# Design review: a nanobody against a Flavobacterium SMI1/KNR4 family protein

Target sequence: MINIEDSERRLPDNSIVQFEKKWNILLPNNYKVFLNKFNGGIIYDYHPFLNSFNSLVYNENNSLLDDTYEIYCFINKDIEKEFLPIGATHNNNPITLCLKAGKNYGKVIVFYFDRDQEPEIIADSLEALLGVKSMDEI

Starting nanobody: QVQLQESGGGLVQAGGSLRLSCAASGSTSGISLMGWYRQAPGKQRELVAVIAGQITYIADSVKGRFTISRDNAKNTVYLQMDSLRPEDTAVYYCNAKVRGEVLEEYWGQGTQVTVSS

This is the structural model for those sequences.
Amino acid sequence: MINIEDSERRLPDNSIVQFEKKWNILLPNNYKVFLNKFNGGIIYDYHPFLNSFNSLVYNENNSLLDDTYEIYCFINKDIEKEFLPIGATHNNNPITLCLKAGKNYGKVIVFYFDRDQEPEIIADSLEALLGVKSMDEI
Amino acid sequence: QVQLQESGGGLVQAGGSLRLSCAASGSTSGISLMGWYRQAPGKQRELVAVIAGQITYIADSVKGRFTISRDNAKNTVYLQMDSLRPEDTAVYYCNAKVRGEVLEEYWGQGTQVTVSS
Repeated sequence: MINIEDSERRLPDNSIVQFEKKWNILLPNNYKVFLNKFNGGIIYDYHPFLNSFNSLVYNENNSLLDDTYEIYCFINKDIEKEFLPIGATHNNNPITLCLKAGKNYGKVIVFYFDRDQEPEIIADSLEALLGVKSMDEI
Repeated sequence: QVQLQESGGGLVQAGGSLRLSCAASGSTSGISLMGWYRQAPGKQRELVAVIAGQITYIADSVKGRFTISRDNAKNTVYLQMDSLRPEDTAVYYCNAKVRGEVLEEYWGQGTQVTVSS
């Protein structure tokens, strides 16, 4: 498993439900487990893509998921709302969890805004991105 | 509570530049997103620019002419307005969002920008 540091405080009860209601989406169970264990965080060790994860509620060390979602998907509309920007690369490109029904559901996709490059699938699942076989391992 | 104070508005000729500042005071550590809105007489208030961390948005109508930036040490957000046009004439409002367990939204009093031809 990748080493995640500087996560925010543990989420208050119902924080995920409130997020889902606000944005009218359903988060996958694996991501909910992840958020309850690691509310955001930074990857200081080398990773070819992943620099950080966004947090809910608290933002002492991390960008808020609410802000990144609002900016990328609703204000800019550069990314469809089904691509949840759960983190960022070292060059601050959004790393998204695909919530779009179909073959890419649950895949991790980077959108590039610092260069002319198509979005890239960087992991087949959140578990693969983290380097675990199941969320029970975190 | 957060208090927002805008400054830097005024009268400028078309093609000129202005730099708006919005200084935040009070309980500023929880501010996640700041931005600029504008309202011309008889129109609805419209979003001009927002900034959260390193992520920015600039409205299409001013893209390439306006830039938003933030000085965290001063708790201040700036709107650099270049190549100003008469249609940029409006009251410019600073906005801040604090996203704790409850979303709180704060507004400045506004600063007038008038662009003469």

The site combined a helical face of the target, carrying acidic Asp66, Asp67 and Glu70 beside nonpolar Ile71 and Ile75, with a largely polar loop from Val57 to Leu64. Residues are numbered sequentially along each chain, without an antibody scheme. All structures and binding effects here, however plausible, are predictions rather than measurements.

## 1. Positions 50, 55 and 57

Following glycine in place of Val50, leucine in place of Ile55 and glutamine in place of Tyr57, predicted binding was sharply reduced. No reliable pose emerged. These CDR2 residues had covered the target's Thr68, Ile71, Tyr72, Ile75 and Asn76, so lost nonpolar packing was a likely cause.

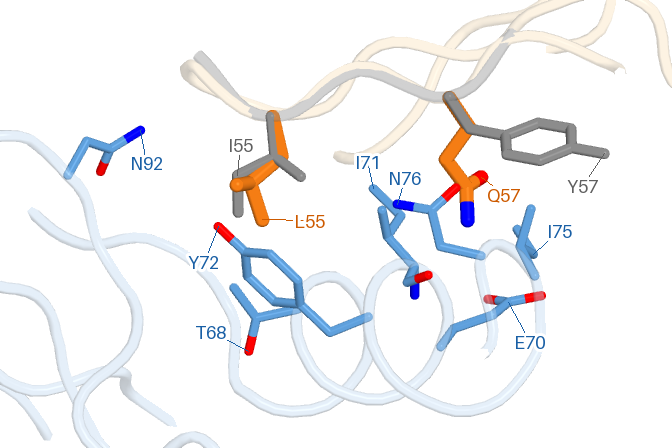
Binder substitutions Gln57 and Leu55, overlaid on the earlier pose near target Ile71, Tyr72 and Ile75, with old side chains gray, new ones orange and target residues blue. The close-ups each come from a single predicted structure, whose polar contacts are dashed; the text counts only contacts that most of the models share.

## 2. Position 33

Arginine in place of Leu33, computed against the running best, was strongly negative for binding. The CDR1 leucine had rested on the target's Asp67 and Ile71. Although arginine would seem to suit that acidic neighborhood, the variant could not be placed with confidence.

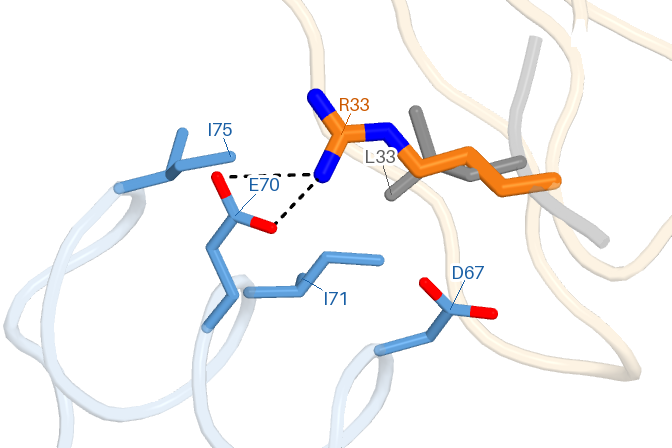
Arginine in place of binder Leu33, with target Asp67, Glu70 and Ile71.

## 3. Position 32

In the variant with asparagine in place of Ser32, the modelled interaction was greatly weakened. The CDR1 serine had touched the target's Leu64 and hydrogen-bonded to its Asp67. No dependable pose remained, perhaps because the longer amide did not fit.

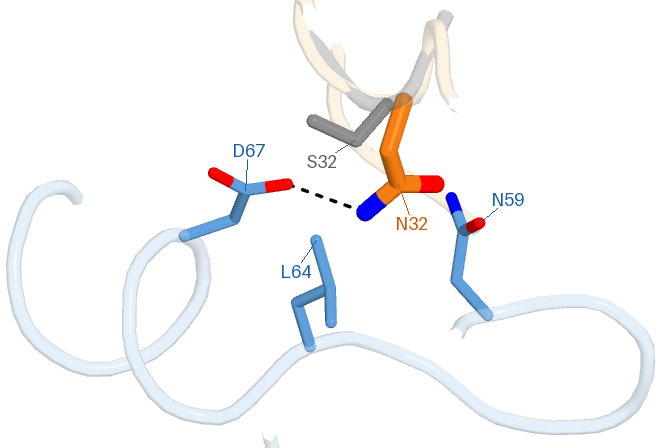
Asparagine in place of binder Ser32, with target Leu64 and Asp67.

## 4. Position 57

With glutamate in place of Tyr57, the variant and the running best were predicted to bind about equally. Glutamate gained a hydrogen bond to the target's Asn76 but approached its like-charged Asp78, and both this position and framework Leu47 lost contact with target Ile75. Gains and losses may have cancelled, and tyrosine stayed.

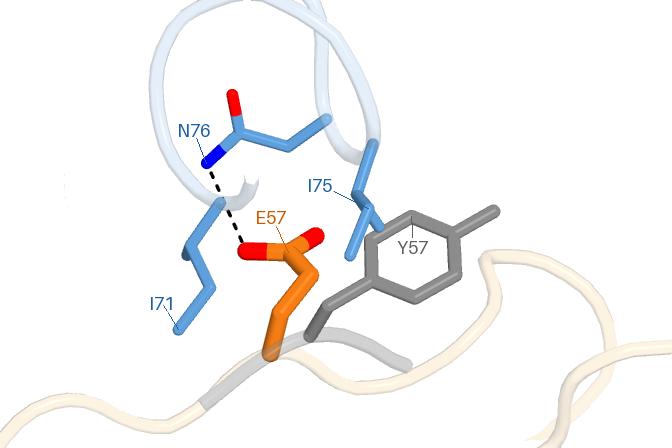
Glutamate in place of binder Tyr57, with target Ile75 and Asn76.

## 5. Positions 29, 33 and 53

Arginine was tried in place of each of Ser29, Leu33 and Gly53; binding rose, per the model, giving a new running best. In CDR2, Arg53 reached the target's loop, hydrogen-bonding to the backbone of Asn59 and Asn62 and lying along Asn61 to Ser63. Arg33 formed salt bridges with target Asp67 and Glu70, while Arg29 only grazed the loop and some CDR2 packing on the helix was lost. Since Arg33 alone had failed, the new loop contacts may have supported a pose in which it was useful.

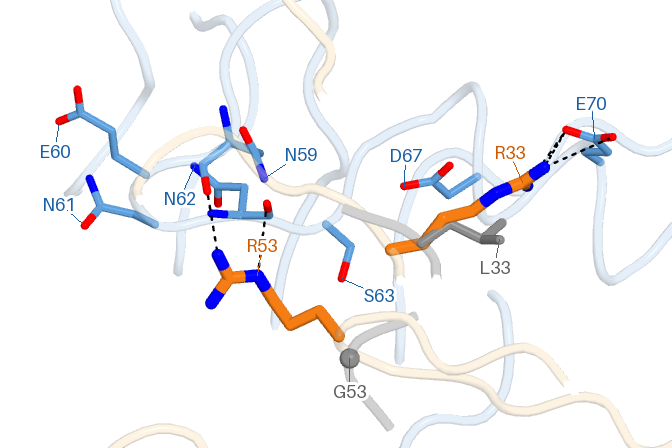
Arginines in place of binder Leu33 and Gly53, with target Asn59 to Ser63, Asp67 and Glu70.

## 6. Positions 53 and 99

With glutamate in place of both Arg53 and Arg99, binding was expected to fall far below the running best. Glu53, whose side chain cannot donate hydrogen bonds, kept only a contact with target Ser63. In CDR3, Glu99 paired with the target's Lys22 but turned a salt bridge with its Asp66 into a like-charge approach. Either change could have been responsible.

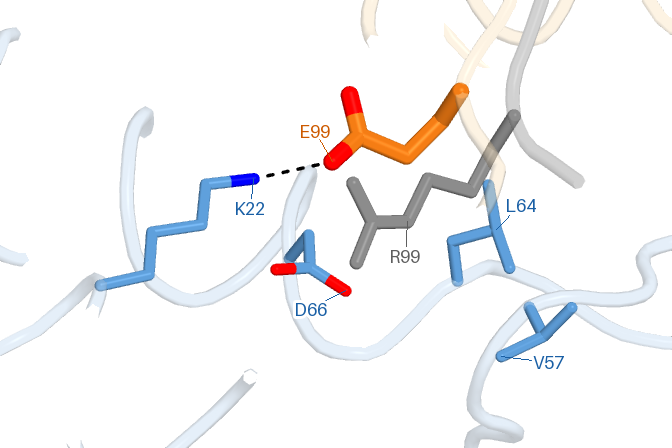
Glutamate in place of binder Arg99, with target Lys22 and Asp66.

## 7. Positions 55 and 57

Following arginine in place of both Ile55 and Tyr57, predicted binding dropped steeply, with no trustworthy pose. The original pair had packed against the target's Ile71, Tyr72, Ile75 and Asn76. Two long cations probably suited this uncharged patch poorly.

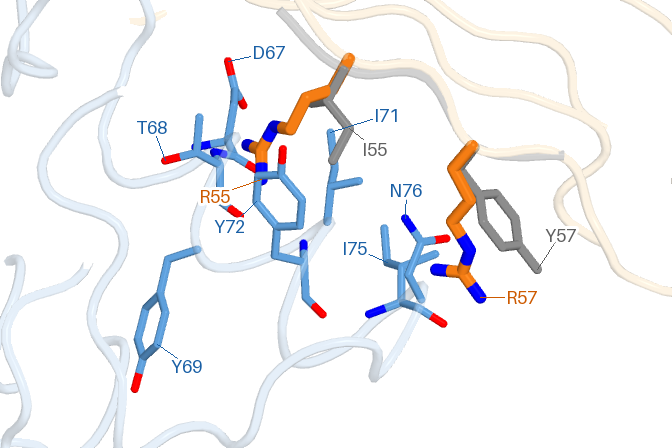
Arginines in place of binder Ile55 and Tyr57, overlaid on the earlier pose near target Ile71, Tyr72 and Ile75.

## 8. Position 31

Leucine in place of Ile31 was computed to be strongly negative for binding. The CDR1 backbone hydrogen bond to target Asn59 survived, and binder Lys97 gained a salt bridge to target Glu70 as Arg33 lost one to target Asp67. These contacts did not explain so large a loss.

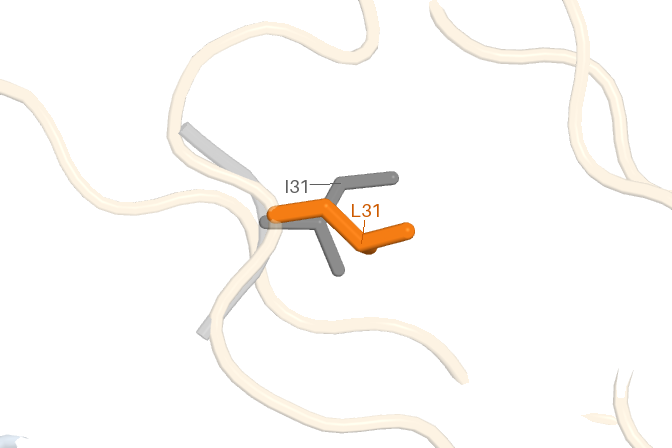
Leucine in place of binder Ile31, with no target residue near enough to draw.

## 9. Positions 56 and 57

In the variant with valine in place of Thr56 and glutamine in place of Tyr57, the predicted interaction was much weakened, leaving no credible pose. The threonine had only brushed target Asn76, whereas the tyrosine had packed on it and on Ile75. Because glutamate had been tolerated at 57, loss of the ring was not a sufficient explanation.

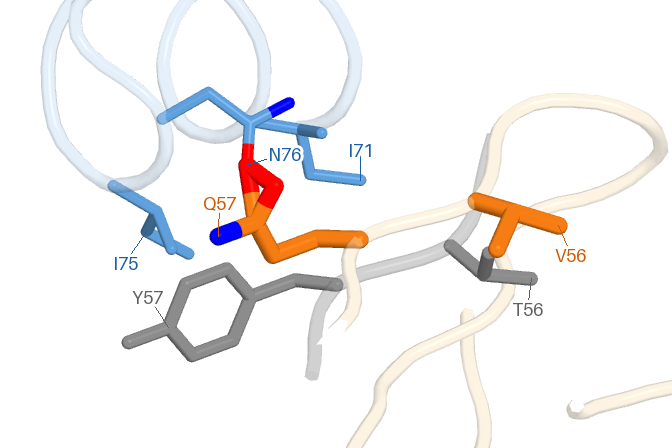
Valine and glutamine in place of binder Thr56 and Tyr57, with target Ile75 and Asn76.

## 10. Positions 97 and 99

With arginine in place of Lys97 and tyrosine in place of Arg99, the variant was predicted to bind tighter and became the running best. Arg97 made a salt bridge with target Glu70, which the lysine had hardly reached. Tyr99 hydrogen-bonded to target Lys22, removing a like-charge pairing, and packed on its Leu64 and Asp66. Together these apparently outweighed the salt bridges lost from position 99 to target Asp66 and from Arg33 to target Asp67.

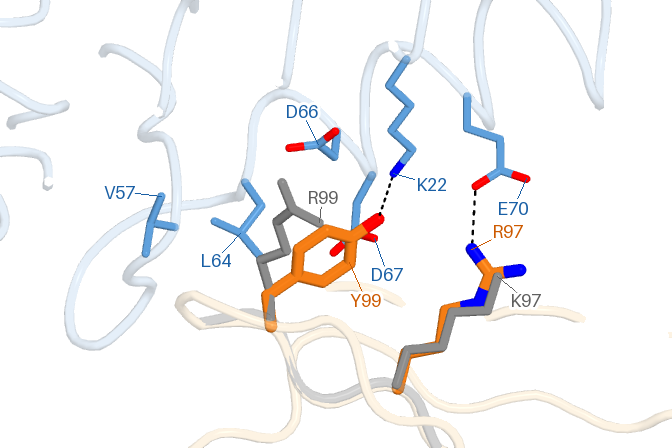
Arginine and tyrosine in place of binder Lys97 and Arg99, with target Lys22, Asp66 and Glu70.

## 11. Position 52

Threonine was tried in place of Ala52; binding rose in the model, and the substitution was carried forward. The threonine only skimmed the target's Asp67 and Ile71, so the benefit may have been indirect. Nearby in CDR2, Ile55 regained contact with target Thr68, and Gln54 moved a hydrogen bond from target Ser52 to target Asn54.

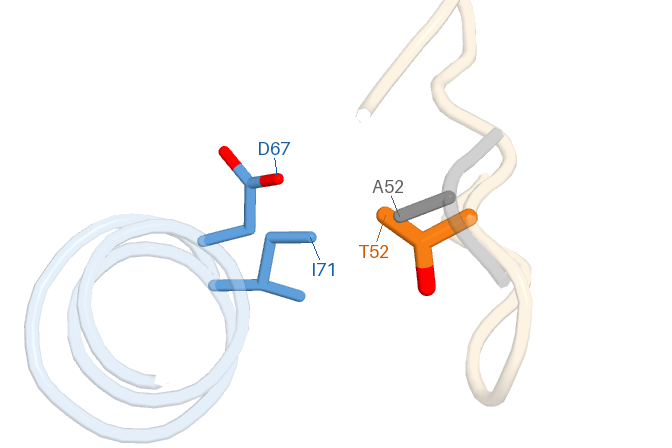
Threonine in place of binder Ala52, with target Asp67 and Ile71.

## 12. Position 99

With phenylalanine in place of Tyr99, binding was expected to decrease relative to the running best. The ring still packed on the target's Leu64 and Asp66 and added its Val57, but the hydrogen bond to its Lys22 disappeared. A large ring here seemed to benefit from a polar tip.

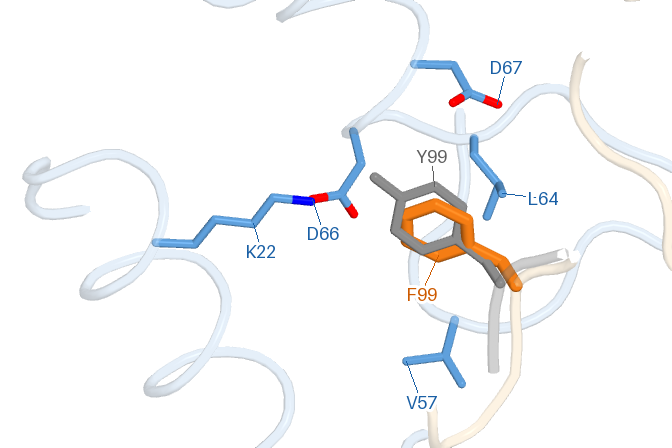
Phenylalanine in place of binder Tyr99, with target Lys22, Val57, Leu64 and Asp66.

## 13. Position 33

Following lysine in place of Arg33, predicted binding was reduced. Both residues packed on target Asp67 and formed a salt bridge with target Glu70, so the contacts left the difference unexplained. Arginine's broader charged group may simply have fitted better.

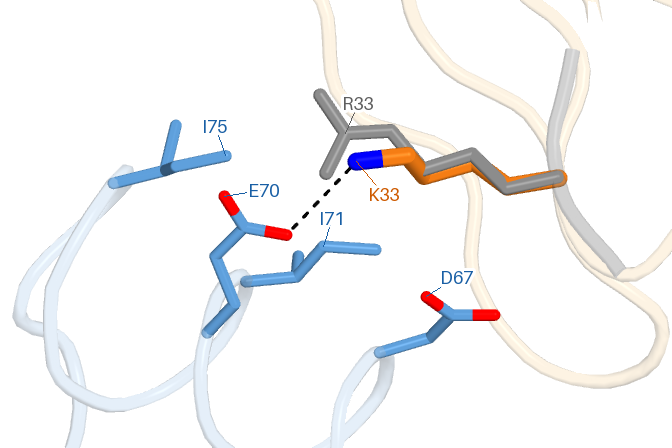
Lysine in place of binder Arg33, with target Asp67 and Glu70.

## 14. Positions 33 and 53

Isoleucine in place of Arg33 with glycine in place of Arg53 was computed to be heavily unfavorable, and the pose became uncertain. Neither replacement could supply what the arginines had: a salt bridge to target Glu70 and side-chain hydrogen bonds to the target's loop backbone. Their separate costs were not resolved.

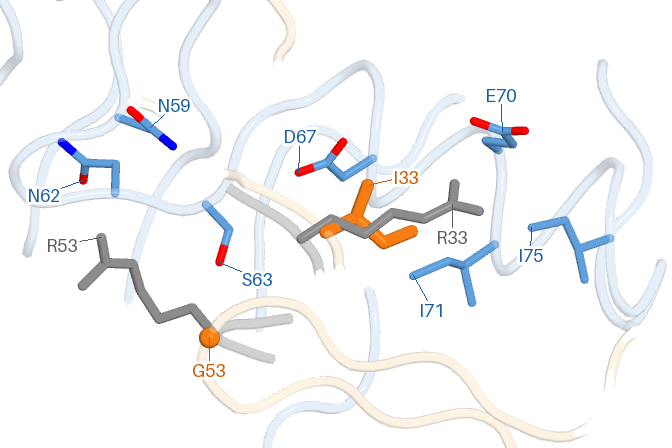
Isoleucine and glycine in place of binder Arg33 and Arg53, with target Asn59, Asn62 and Glu70.

## 15. Positions 50, 99 and 100

In the variant with aspartate in place of Val50, lysine in place of Tyr99 and serine in place of Gly100, the modelled interaction was severely weakened. Asp50 made no lasting contact where valine had grazed target Ile71, and Lys99 retained only target Leu64. Ser100 lost the backbone-to-backbone hydrogen bond with target Val57, which may have needed glycine's flexibility. New contacts from binder Arg33 and Gln54 did not compensate.

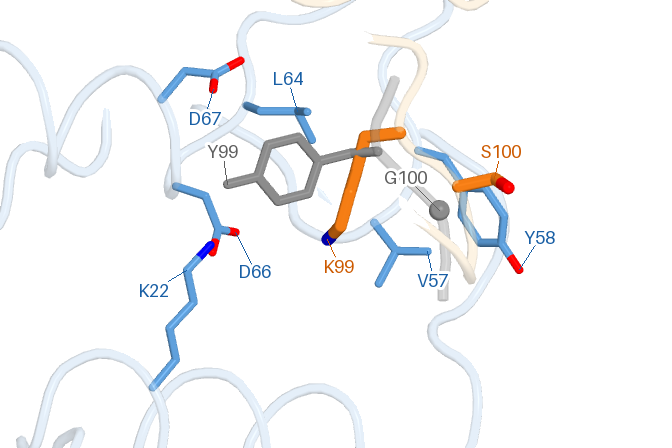
Lysine and serine in place of binder Tyr99 and Gly100, with target Lys22, Val57 and Leu64.

## 16. Position 55

With threonine in place of Ile55, the variant was predicted to bind far more weakly than the running best. Threonine still touched the target's Ile71 and Tyr72, even hydrogen-bonding to the latter, but lost its Thr68. Binder Gln54 also lost a hydrogen bond to target Ser63. Nonpolar bulk appeared to matter more here than an added polar contact.

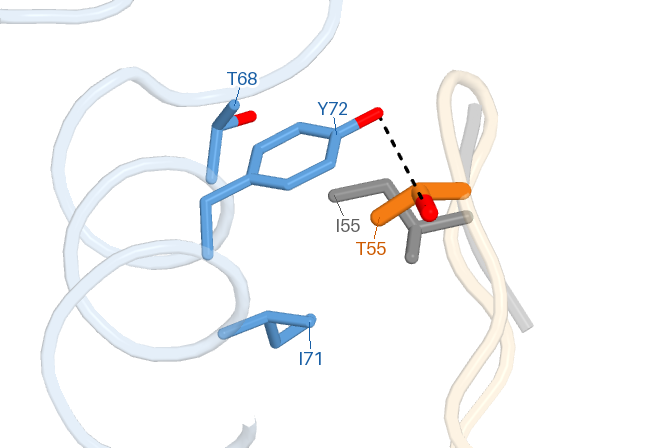
Threonine in place of binder Ile55, with target Thr68, Ile71 and Tyr72.

## 17. Positions 99 and 101

Alanine was tried in place of Tyr99, with proline in place of Glu101; modelled binding rose, making this the running best. Ala99 gave up the target's Lys22 and Asp66 and settled against its Asn59 and Leu64. Position 101 moved from target Pro12 to target Val57, and binder Arg97 gained a salt bridge with target Asp67. A smaller side chain and a stiffer backbone may together have seated CDR3 better, making the Lys22 bond dispensable.

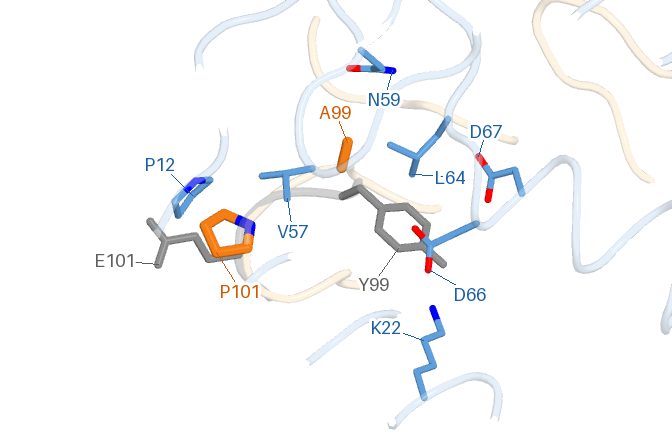
Alanine and proline in place of binder Tyr99 and Glu101, with target Val57, Asn59 and Leu64.

## 18. Positions 29 and 30

With leucine in place of Arg29 and arginine in place of Gly30, binding was expected to stay about level, and the running best was retained. Leu29 lost a salt bridge with target Glu60, while the backbone of Arg30 hydrogen-bonded to target Asn59. The exchange may have balanced out, or this edge of CDR1 may have mattered little.

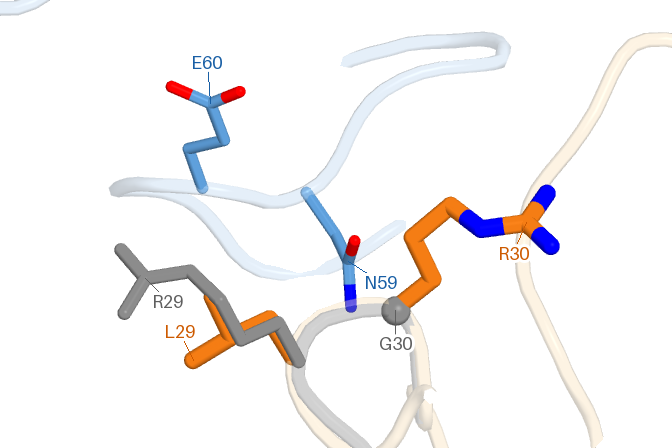
Leucine and arginine in place of binder Arg29 and Gly30, with target Asn59 and Glu60.

## The resulting design

The best design came from trial 17: QVQLQESGGGLVQAGGSLRLSCAASGSTRGISRMGWYRQAPGKQRELVAVITRQITYIADSVKGRFTISRDNAKNTVYLQMDSLRPEDTAVYYCNARVAGPVLEEYWGQGTQVTVSS

It carried Arg29, Arg33, Thr52, Arg53, Arg97, Ala99 and Pro101. It was predicted to bind far better than the starting nanobody, with a confidently modelled interface.

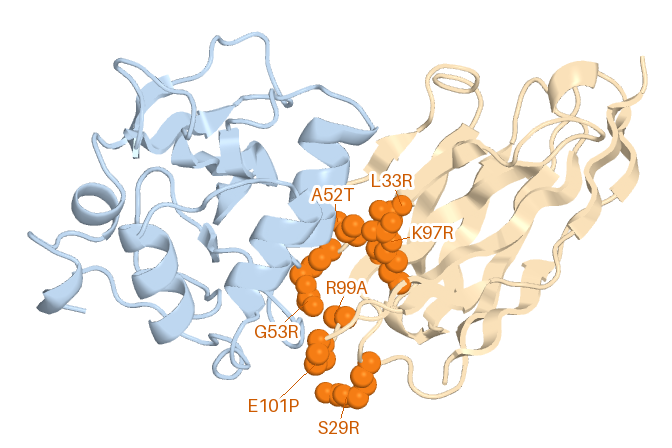
The final complex, target pale blue and binder pale orange, with side chains that differ from the start as orange spheres.

## What the target wants

The predictions favored arginines at binder positions 33 and 97, facing the target's Asp67 and Glu70, with a small Ser32 hydrogen-bonding to that aspartate. Arg33 appeared in improved designs only alongside Arg29 and Arg53, the latter donating hydrogen bonds to the target's loop backbone. That loop also met the backbones of binder Ile31 and Gly100, and a compact Ala99 and Pro101. The target's nonpolar patch around Ile71, Tyr72 and Ile75 favored binder Ile55, supported by Leu47, Val50 and Tyr57, with threonine preferred to alanine at 52.

The predictions argued against a polar residue at binder position 55, asparagine at 32, lysine at 33 and even leucine at 31. Variants that removed Arg53 or Gly100 also fared badly, though always with other substitutions present. Positions 29 and 30 tolerated a joint change, and 57 accepted glutamate without predicted gain.